Designing a nanobody against a polyketide cyclase

The target is a polyketide cyclase from Pseudomonadota: MSFMADDCVFEANAGPDVSGTVFRGRDEVRRGFMRAWQAFPDARWSDARHFISGDRGCSEWIFSGTGVDGKIIEVAGCDLFRFQGDKIAVKNSFRKHRS

The starting nanobody, numbered sequentially along its chain, is: QVQLQESGGGLVQAGGSLRLSCAASGNIDDLLLTGWYRQAPGKERELVASINLLGNTDYADSVKGRFTISRDNAKNTVYLQMNSLKPEDTAVYYCAAVGVFSFPPSLSRPSDVDYWGQGTQVTVSS

Predicted complex (target, then binder):
Amino acid sequence: MSFMADDCVFEANAGPDVSGTVFRGRDEVRRGFMRAWQAFPDARWSDARHFISGDRGCSEWIFSGTGVDGKIIEVAGCDLFRFQGDKIAVKNSFRKHRS
Amino acid sequence: QVQLQESGGGLVQAGGSLRLSCAASGNIDDLLLTGWYRQAPGKERELVASINLLGNTDYADSVKGRFTISRDNAKNTVYLQMNSLKPEDTAVYYCAAVGVFSFPPSLSRPSDVDYWGQGTQVTVSS
Repeated sequence: MSFMADDCVFEANAGPDVSGTVFRGRDEVRRGFMRAWQAFPDARWSDARHFISGDRGCSEWIFSGTGVDGKIIEVAGCDLFRFQGDKIAVKNSFRKHRS
Repeated sequence: QVQLQESGGGLVQAGGSLRLSCAASGNIDDLLLTGWYRQAPGKERELVASINLLGNTDYADSVKGRFTISRDNAKNTVYLQMNSLKPEDTAVYYCAAVGVFSFPPSLSRPSDVDYWGQGTQVTVSS
């Protein structure tokens, strides 16, 4: 019924661990998604392109938004997925950093 | 599975108002974005308004200032309040939603939408 595994993992593009901030389980993962909109209320992912190979997948996109501090971001990024059957077990997110 | 049921469409005179409702049922905790598309005769579907998990809203330029999207979490229902209606607002209005772990969460194009309602007709007479 759900596209997300019960023990799903979201590895954010930033955070204290080697994999970034890690959210585990459906409730934490949903709150992890909310953090993008908390930082960038108008956050948008555009120009998405996808591919799947076996139990792995990738989405490429442009992330854009206006931070709560007024700074504008527009960067390419991607999500790497691991599937468990027909459900997503891991979403591992990356973004370019512009200096 | 998520099911979306629209209501509130109808015939209204120009300058009038309608409120559309989109009730969600099923695995609704999986939803990240909900919005409204419309399709006028002979035209492509266009995104009218969207609302994210935080309640942040976005509007097409053609409806900005006239339409308001809102959500009642207790009823799992998203509303589109349409004020100052014009004949060019005549269309079938579709509730649309995107779920958790979408590649990525976007309502920008009809192909990005995970769940559609059946549509409700709005007709604005001059």

All structures and outcomes here are computed predictions, untested by experiment.

The V100L variant is predicted to be a better binder than the starting design. In CDR3, Val100 rests against the target's Phe33, whereas Leu100 meets Arg26, Val29 and Arg30. The longer side chain probably reaches more of this helix's nonpolar surface, although the binder's Asn52 loses a hydrogen bond to the backbone of target Pro41. The edit is kept.

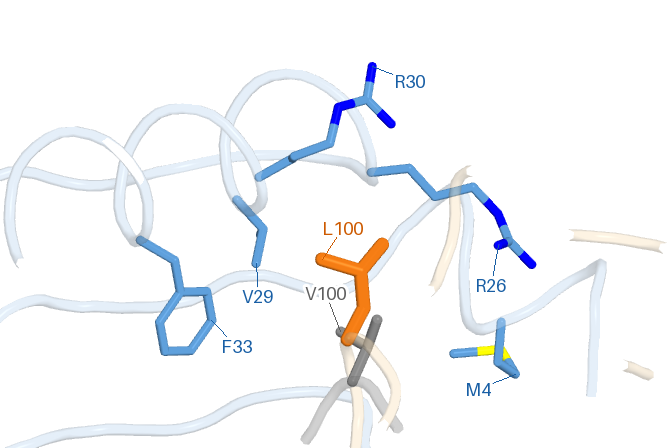
V100L near target Arg26, Val29, Arg30 and Phe33, with the old side chain gray, the new one orange and target residues blue. Each close-up shows one of several predicted models, with close polar atoms joined by dashes; the text counts only contacts that most of the models share.

Following P105G, the target is expected to be bound less well than by the best design so far. Pro105 in CDR3 lies against the target's Phe33 and Trp45, while glycine makes no lasting contact. Losing the ring likely removes both nonpolar surface and loop stiffness, so proline stays.

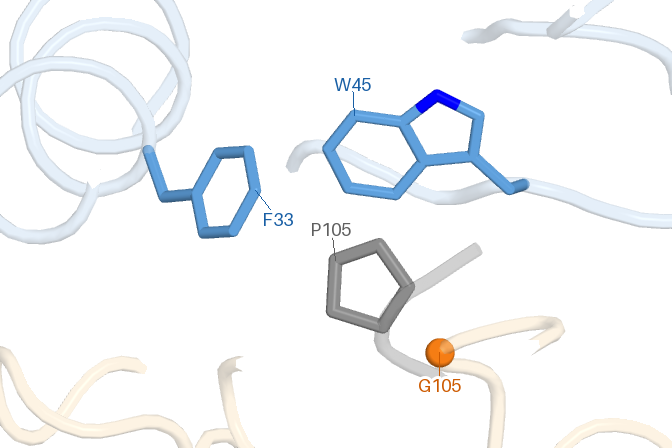
P105G with target Phe33 and Trp45.

Relative to the best design so far, N52S seems in the model to strongly disfavor complex formation. Asn52 in CDR2 sits against the target's Trp37. Serine may be too short to replace it, but the variant has no reliable placement on the target from which to judge. Asparagine stays.

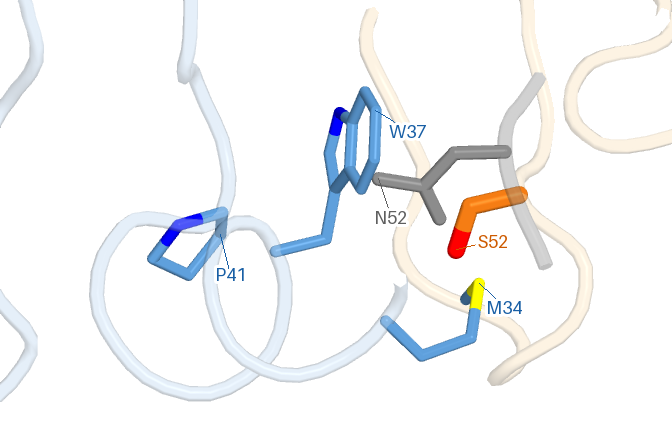
N52S with target Met34, Trp37 and Pro41.

L53I+D58L+L100V+F103G appears detrimental to predicted binding. In CDR2, Ile53 keeps leucine's contacts, while Leu58 trades a salt bridge with target Arg44 for contact with Asp42. In CDR3, Val100 only grazes the target, and Gly103 gives up packing against target Phe81 and Ile88 for a backbone hydrogen bond to Lys91. Several of these losses could matter, and the set is dropped.

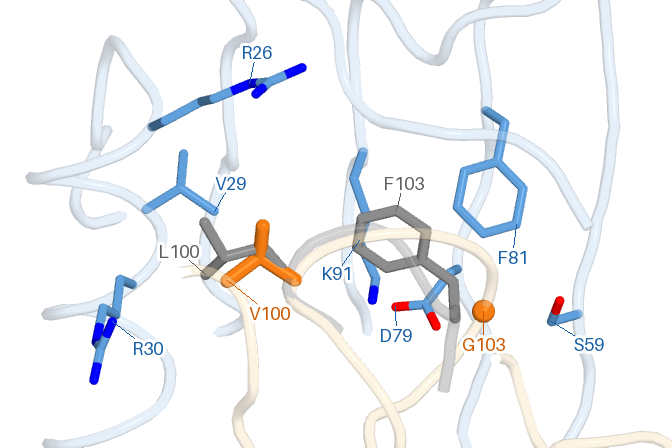
F103G and L100V with target Arg26, Val29, Arg30, Phe81 and Lys91.

The S108D variant looks, in the prediction, like a better binder than the best design so far. Ser108 in CDR3 only brushes the target's Trp45, but aspartate forms a salt bridge with Arg44, which plausibly explains the gain. The binder's Asn52 also regains its hydrogen bond, and the backbone of its Phe103 bonds to target His50. S108D is carried forward.

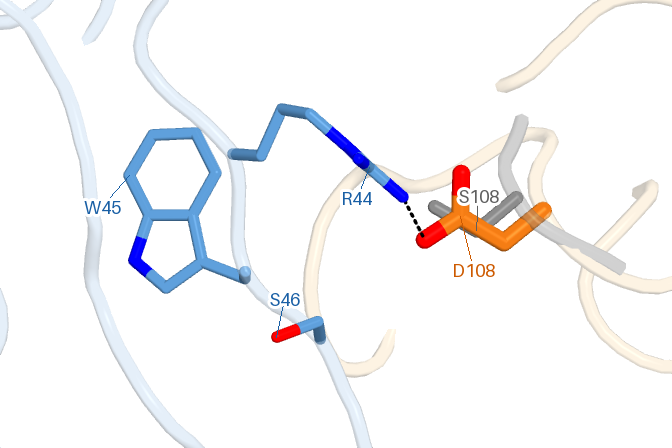
S108D with target Arg44, Trp45 and Ser46.

Following D114A, the target is predicted to be bound about as well as before. Neither side chain at this CDR3 position makes a steady contact with the target, so the charge probably matters little to the interface. The edit is not adopted.

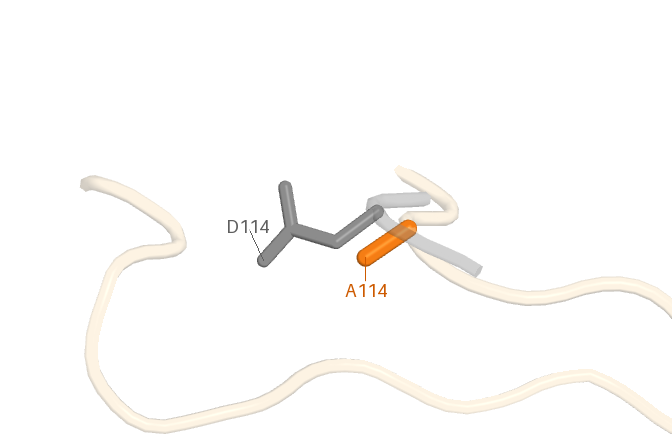
D114A, with no target residue close enough to draw.

Compared with the best design so far, N52A+F101Y+F103Y+D108L is computed to strongly disfavor the complex, and no dependable binding pose emerges. The edits remove the Asn52 amide from CDR2 and the CDR3 charge that pairs with target Arg44. They also add hydroxyls to CDR3 rings that lay among largely nonpolar target residues, including Ile88. N52S makes position 52 a suspect, but the effects cannot be separated, and none of these edits is kept.

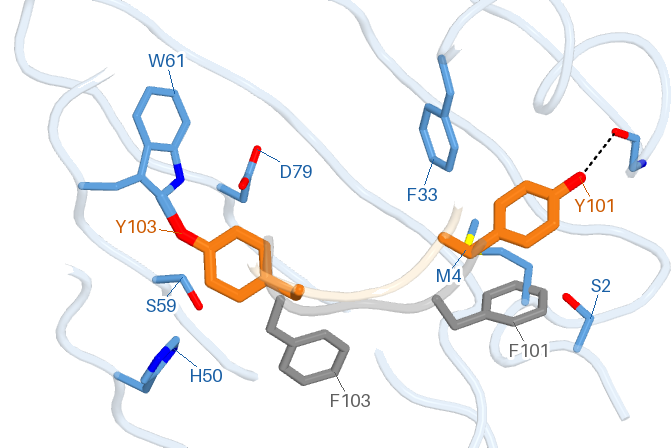
F103Y and F101Y with target Met4, Arg26, Phe33, His50, Trp61 and Asp79.

D29Y+L32W+L33F+L53M appears highly detrimental to modelled binding. Beforehand, the backbone of binder Asp29 bonds to target Arg30, and Leu32 and Leu33 in CDR1 join Leu53 in CDR2 around target Trp37. Larger side chains may crowd this cluster, though the variant's position is too uncertain to show it. The set is discarded.

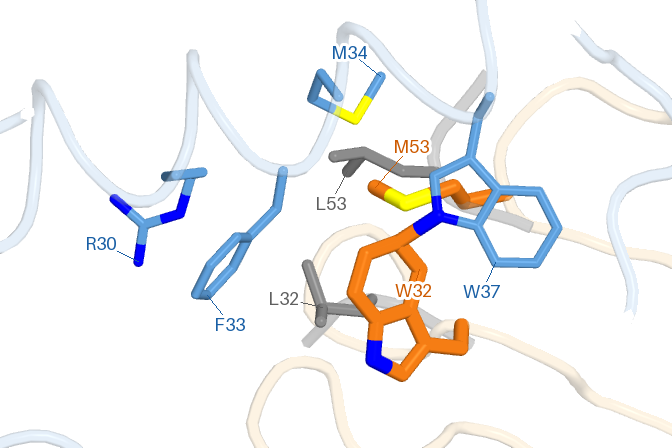
L53M and L32W with target Arg30, Phe33, Met34 and Trp37.

The R109Y variant is predicted to be a worse binder than the best design so far. Arg109 in CDR3 lightly touches the target's Ala48 and His50, and tyrosine holds no contact. So small a change in contacts does not explain the decline. Arginine stays.

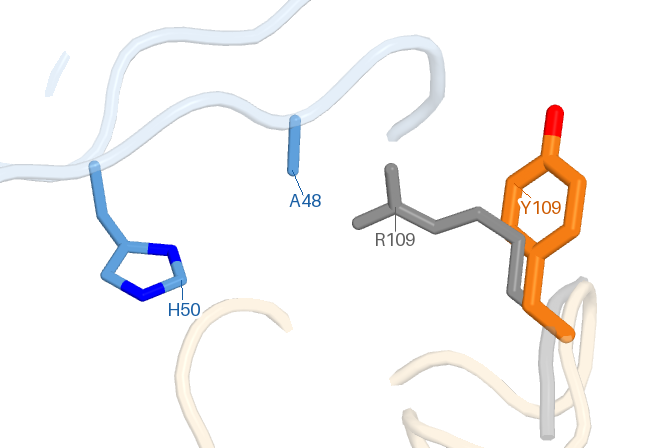
R109Y with target Ala48 and His50.

After L31I, the target is expected to be bound about as well as by the best design so far. Leu31 in CDR1 has no steady partner, and isoleucine merely skims target Arg30, presumably too little to count. Leucine is retained.

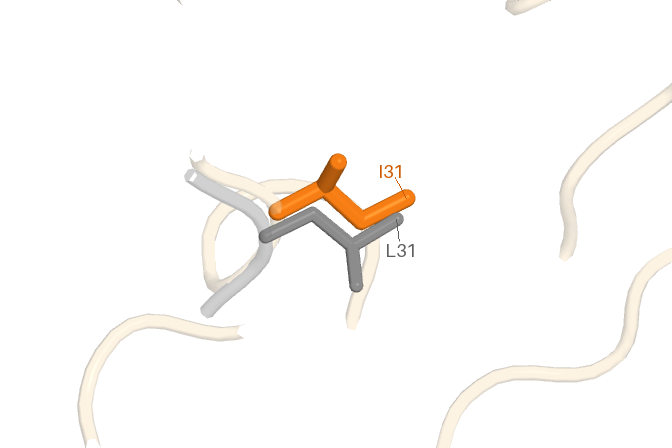
L31I, with no target residue near enough to show.

Relative to the best design so far, D29E+L33F+L54F+N56E seems to strongly disfavor the predicted complex. In CDR1, Glu29 loses the backbone hydrogen bond to target Arg30, and the new phenylalanine at 33 leaves target Trp37. In CDR2, Phe54 extends to target Pro41, while Glu56 meets the similarly charged Asp42. The binder shifts, gaining some contacts but pulling its Asn52 off Trp37. No single edit can be blamed, and all are dropped.

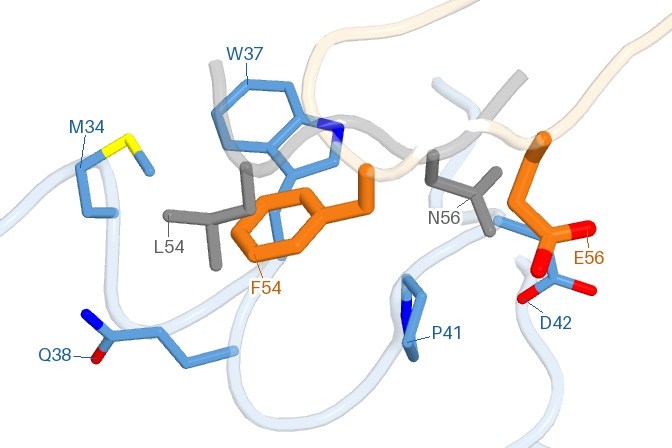
L54F and N56E with target Met34, Trp37, Gln38, Pro41 and Asp42.

F103W appears harmful to predicted binding. Phe103 in CDR3 nestles against the target's Phe81, Phe83 and Ile88, and its backbone bonds to His50. Of these partners tryptophan keeps only Phe81, reaching instead to Phe33, Trp45 and Lys91 and hydrogen bonding to Asp79. The binder's Leu32 and Pro105 both lose target Phe33, suggesting that the larger ring displaces its neighbors. Phenylalanine stays.

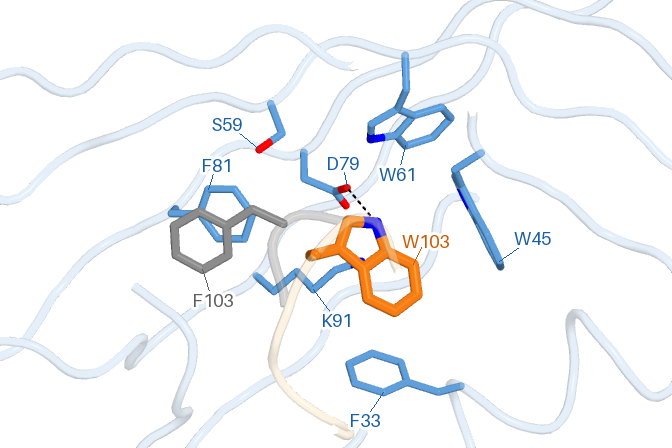
F103W with target Phe33, Trp45, Asp79, Phe81 and Lys91.

The L32Y variant looks like a much worse binder in the model than the best design so far. Leu32 in CDR1 touches both Phe33 and Trp37 of the target, whereas tyrosine keeps only Trp37 and hydrogen bonds to it. The pose moves, and the binder's Leu33 and Asn52 lose Trp37. The new bond apparently cannot make up for the disturbed fit, so leucine stays.

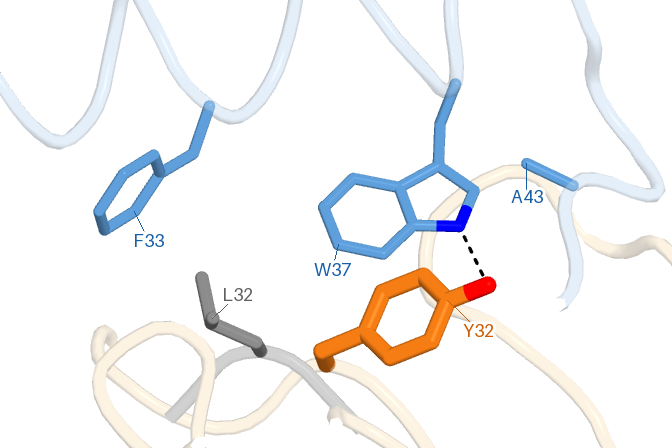
L32Y with target Phe33, Trp37 and Ala43.

Following P105E, the target is predicted to be bound far less well. Pro105 now lies against target Phe33, Trp37 and Trp45, and glutamate retains only Phe33. It forms a salt bridge with Lys91 but also approaches the negative Asp79. Repulsion may add to the cost of losing the proline ring, already suggested by P105G. The edit is rejected.

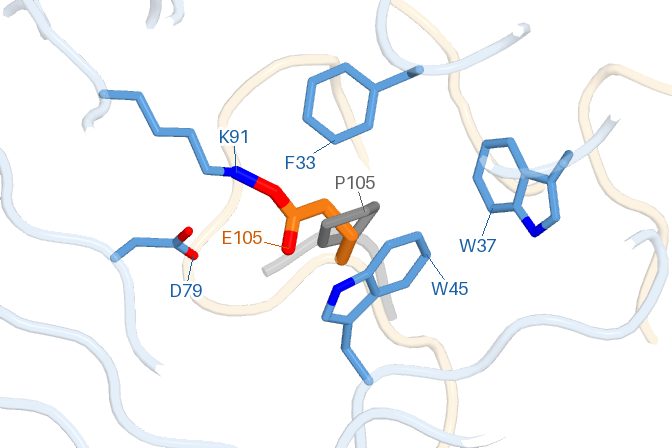
P105E with target Phe33, Trp37, Trp45, Asp79 and Lys91.

Against the best design so far, L33W is computed to strongly disfavor complex formation. Leu33 in CDR1 rests on target Trp37, but tryptophan makes only glancing contact with Trp37, Ala43 and Arg44. The binder shifts, and its Leu32, Asn52 and Leu53 each lose a partner. Excess bulk is a likely cause, consistent with both variants containing L33F. Leucine is kept.

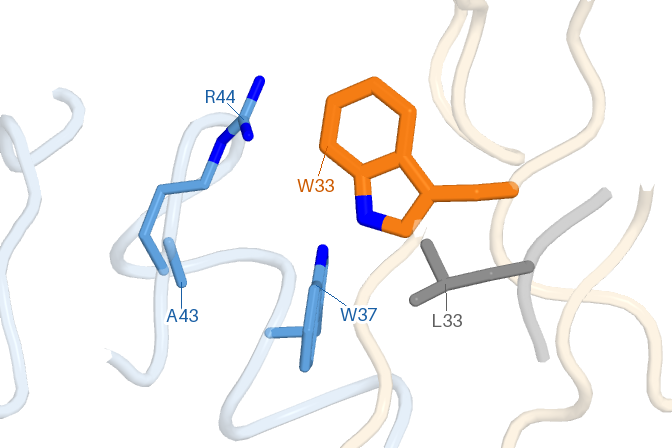
L33W with target Trp37, Ala43 and Arg44.

I28V+L53I+N56W+P104V appears beneficial to predicted binding. Position 28 in CDR1 stays out of contact, and Ile53 in CDR2 preserves contacts with target Arg30, Met34 and Trp37. Nearby, Trp56 covers target Asp42 as well as Pro41. In CDR3, Val104 keeps target Trp45 and Ala48 but exchanges Trp61 for His50. The binder's Phe103 gains target Ile52, and its backbone hydrogen bond moves from His50 to Ser59. Improved packing may be responsible, though no edit can be credited alone. All are kept.

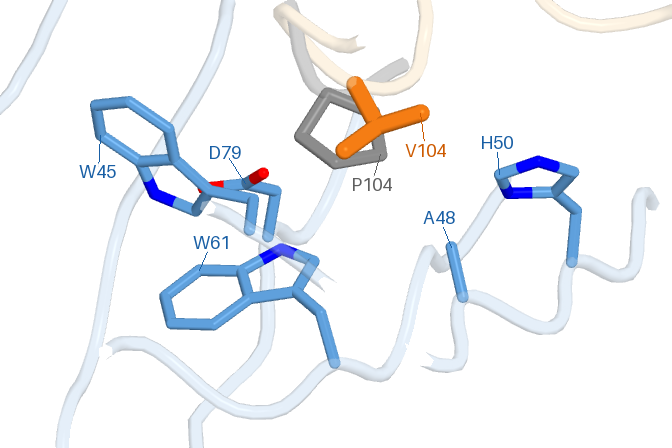
P104V with target Trp45, Ala48, His50 and Trp61.

The best design overall carries I28V+L53I+N56W+V100L+P104V+S108D and is predicted to bind far better than the start, with a confidently modelled interface. Its sequence is: QVQLQESGGGLVQAGGSLRLSCAASGNVDDLLLTGWYRQAPGKERELVASINILGWTDYADSVKGRFTISRDNAKNTVYLQMNSLKPEDTAVYYCAAVGLFSFVPSLDRPSDVDYWGQGTQVTVSS

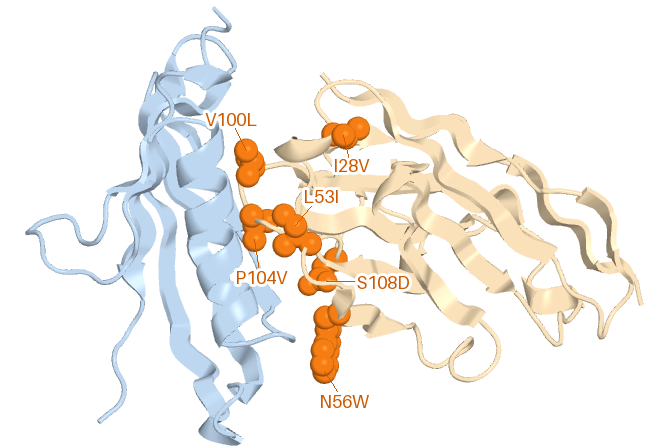
The final complex, with the target pale blue, the binder pale orange and side chains that differ from the start as orange spheres.

The predictions favor a close, largely nonpolar fit along the target helix bearing Arg30, Phe33, Met34 and Trp37. On the binder, this means leucines at 32, 33 and 100, asparagine at 52, and leucine or isoleucine at 53. In CDR3, they favor Phe103 against target Phe81 and Phe83, and Pro105 against Trp45, while Phe101 lies by Ile88. Trp56 and Val104 are supported only as part of a combination. An acidic side chain at 108 suits target Arg44, Arg109 is worth keeping, and positions 31 and 114 seem to matter little.

The predictions argue against aromatic bulk at binder positions 32 and 33, serine at 52, tryptophan at 103, and glycine or glutamate at 105. A new hydrogen bond or salt bridge is favored where existing packing survives, and disfavored where it comes at that packing's expense.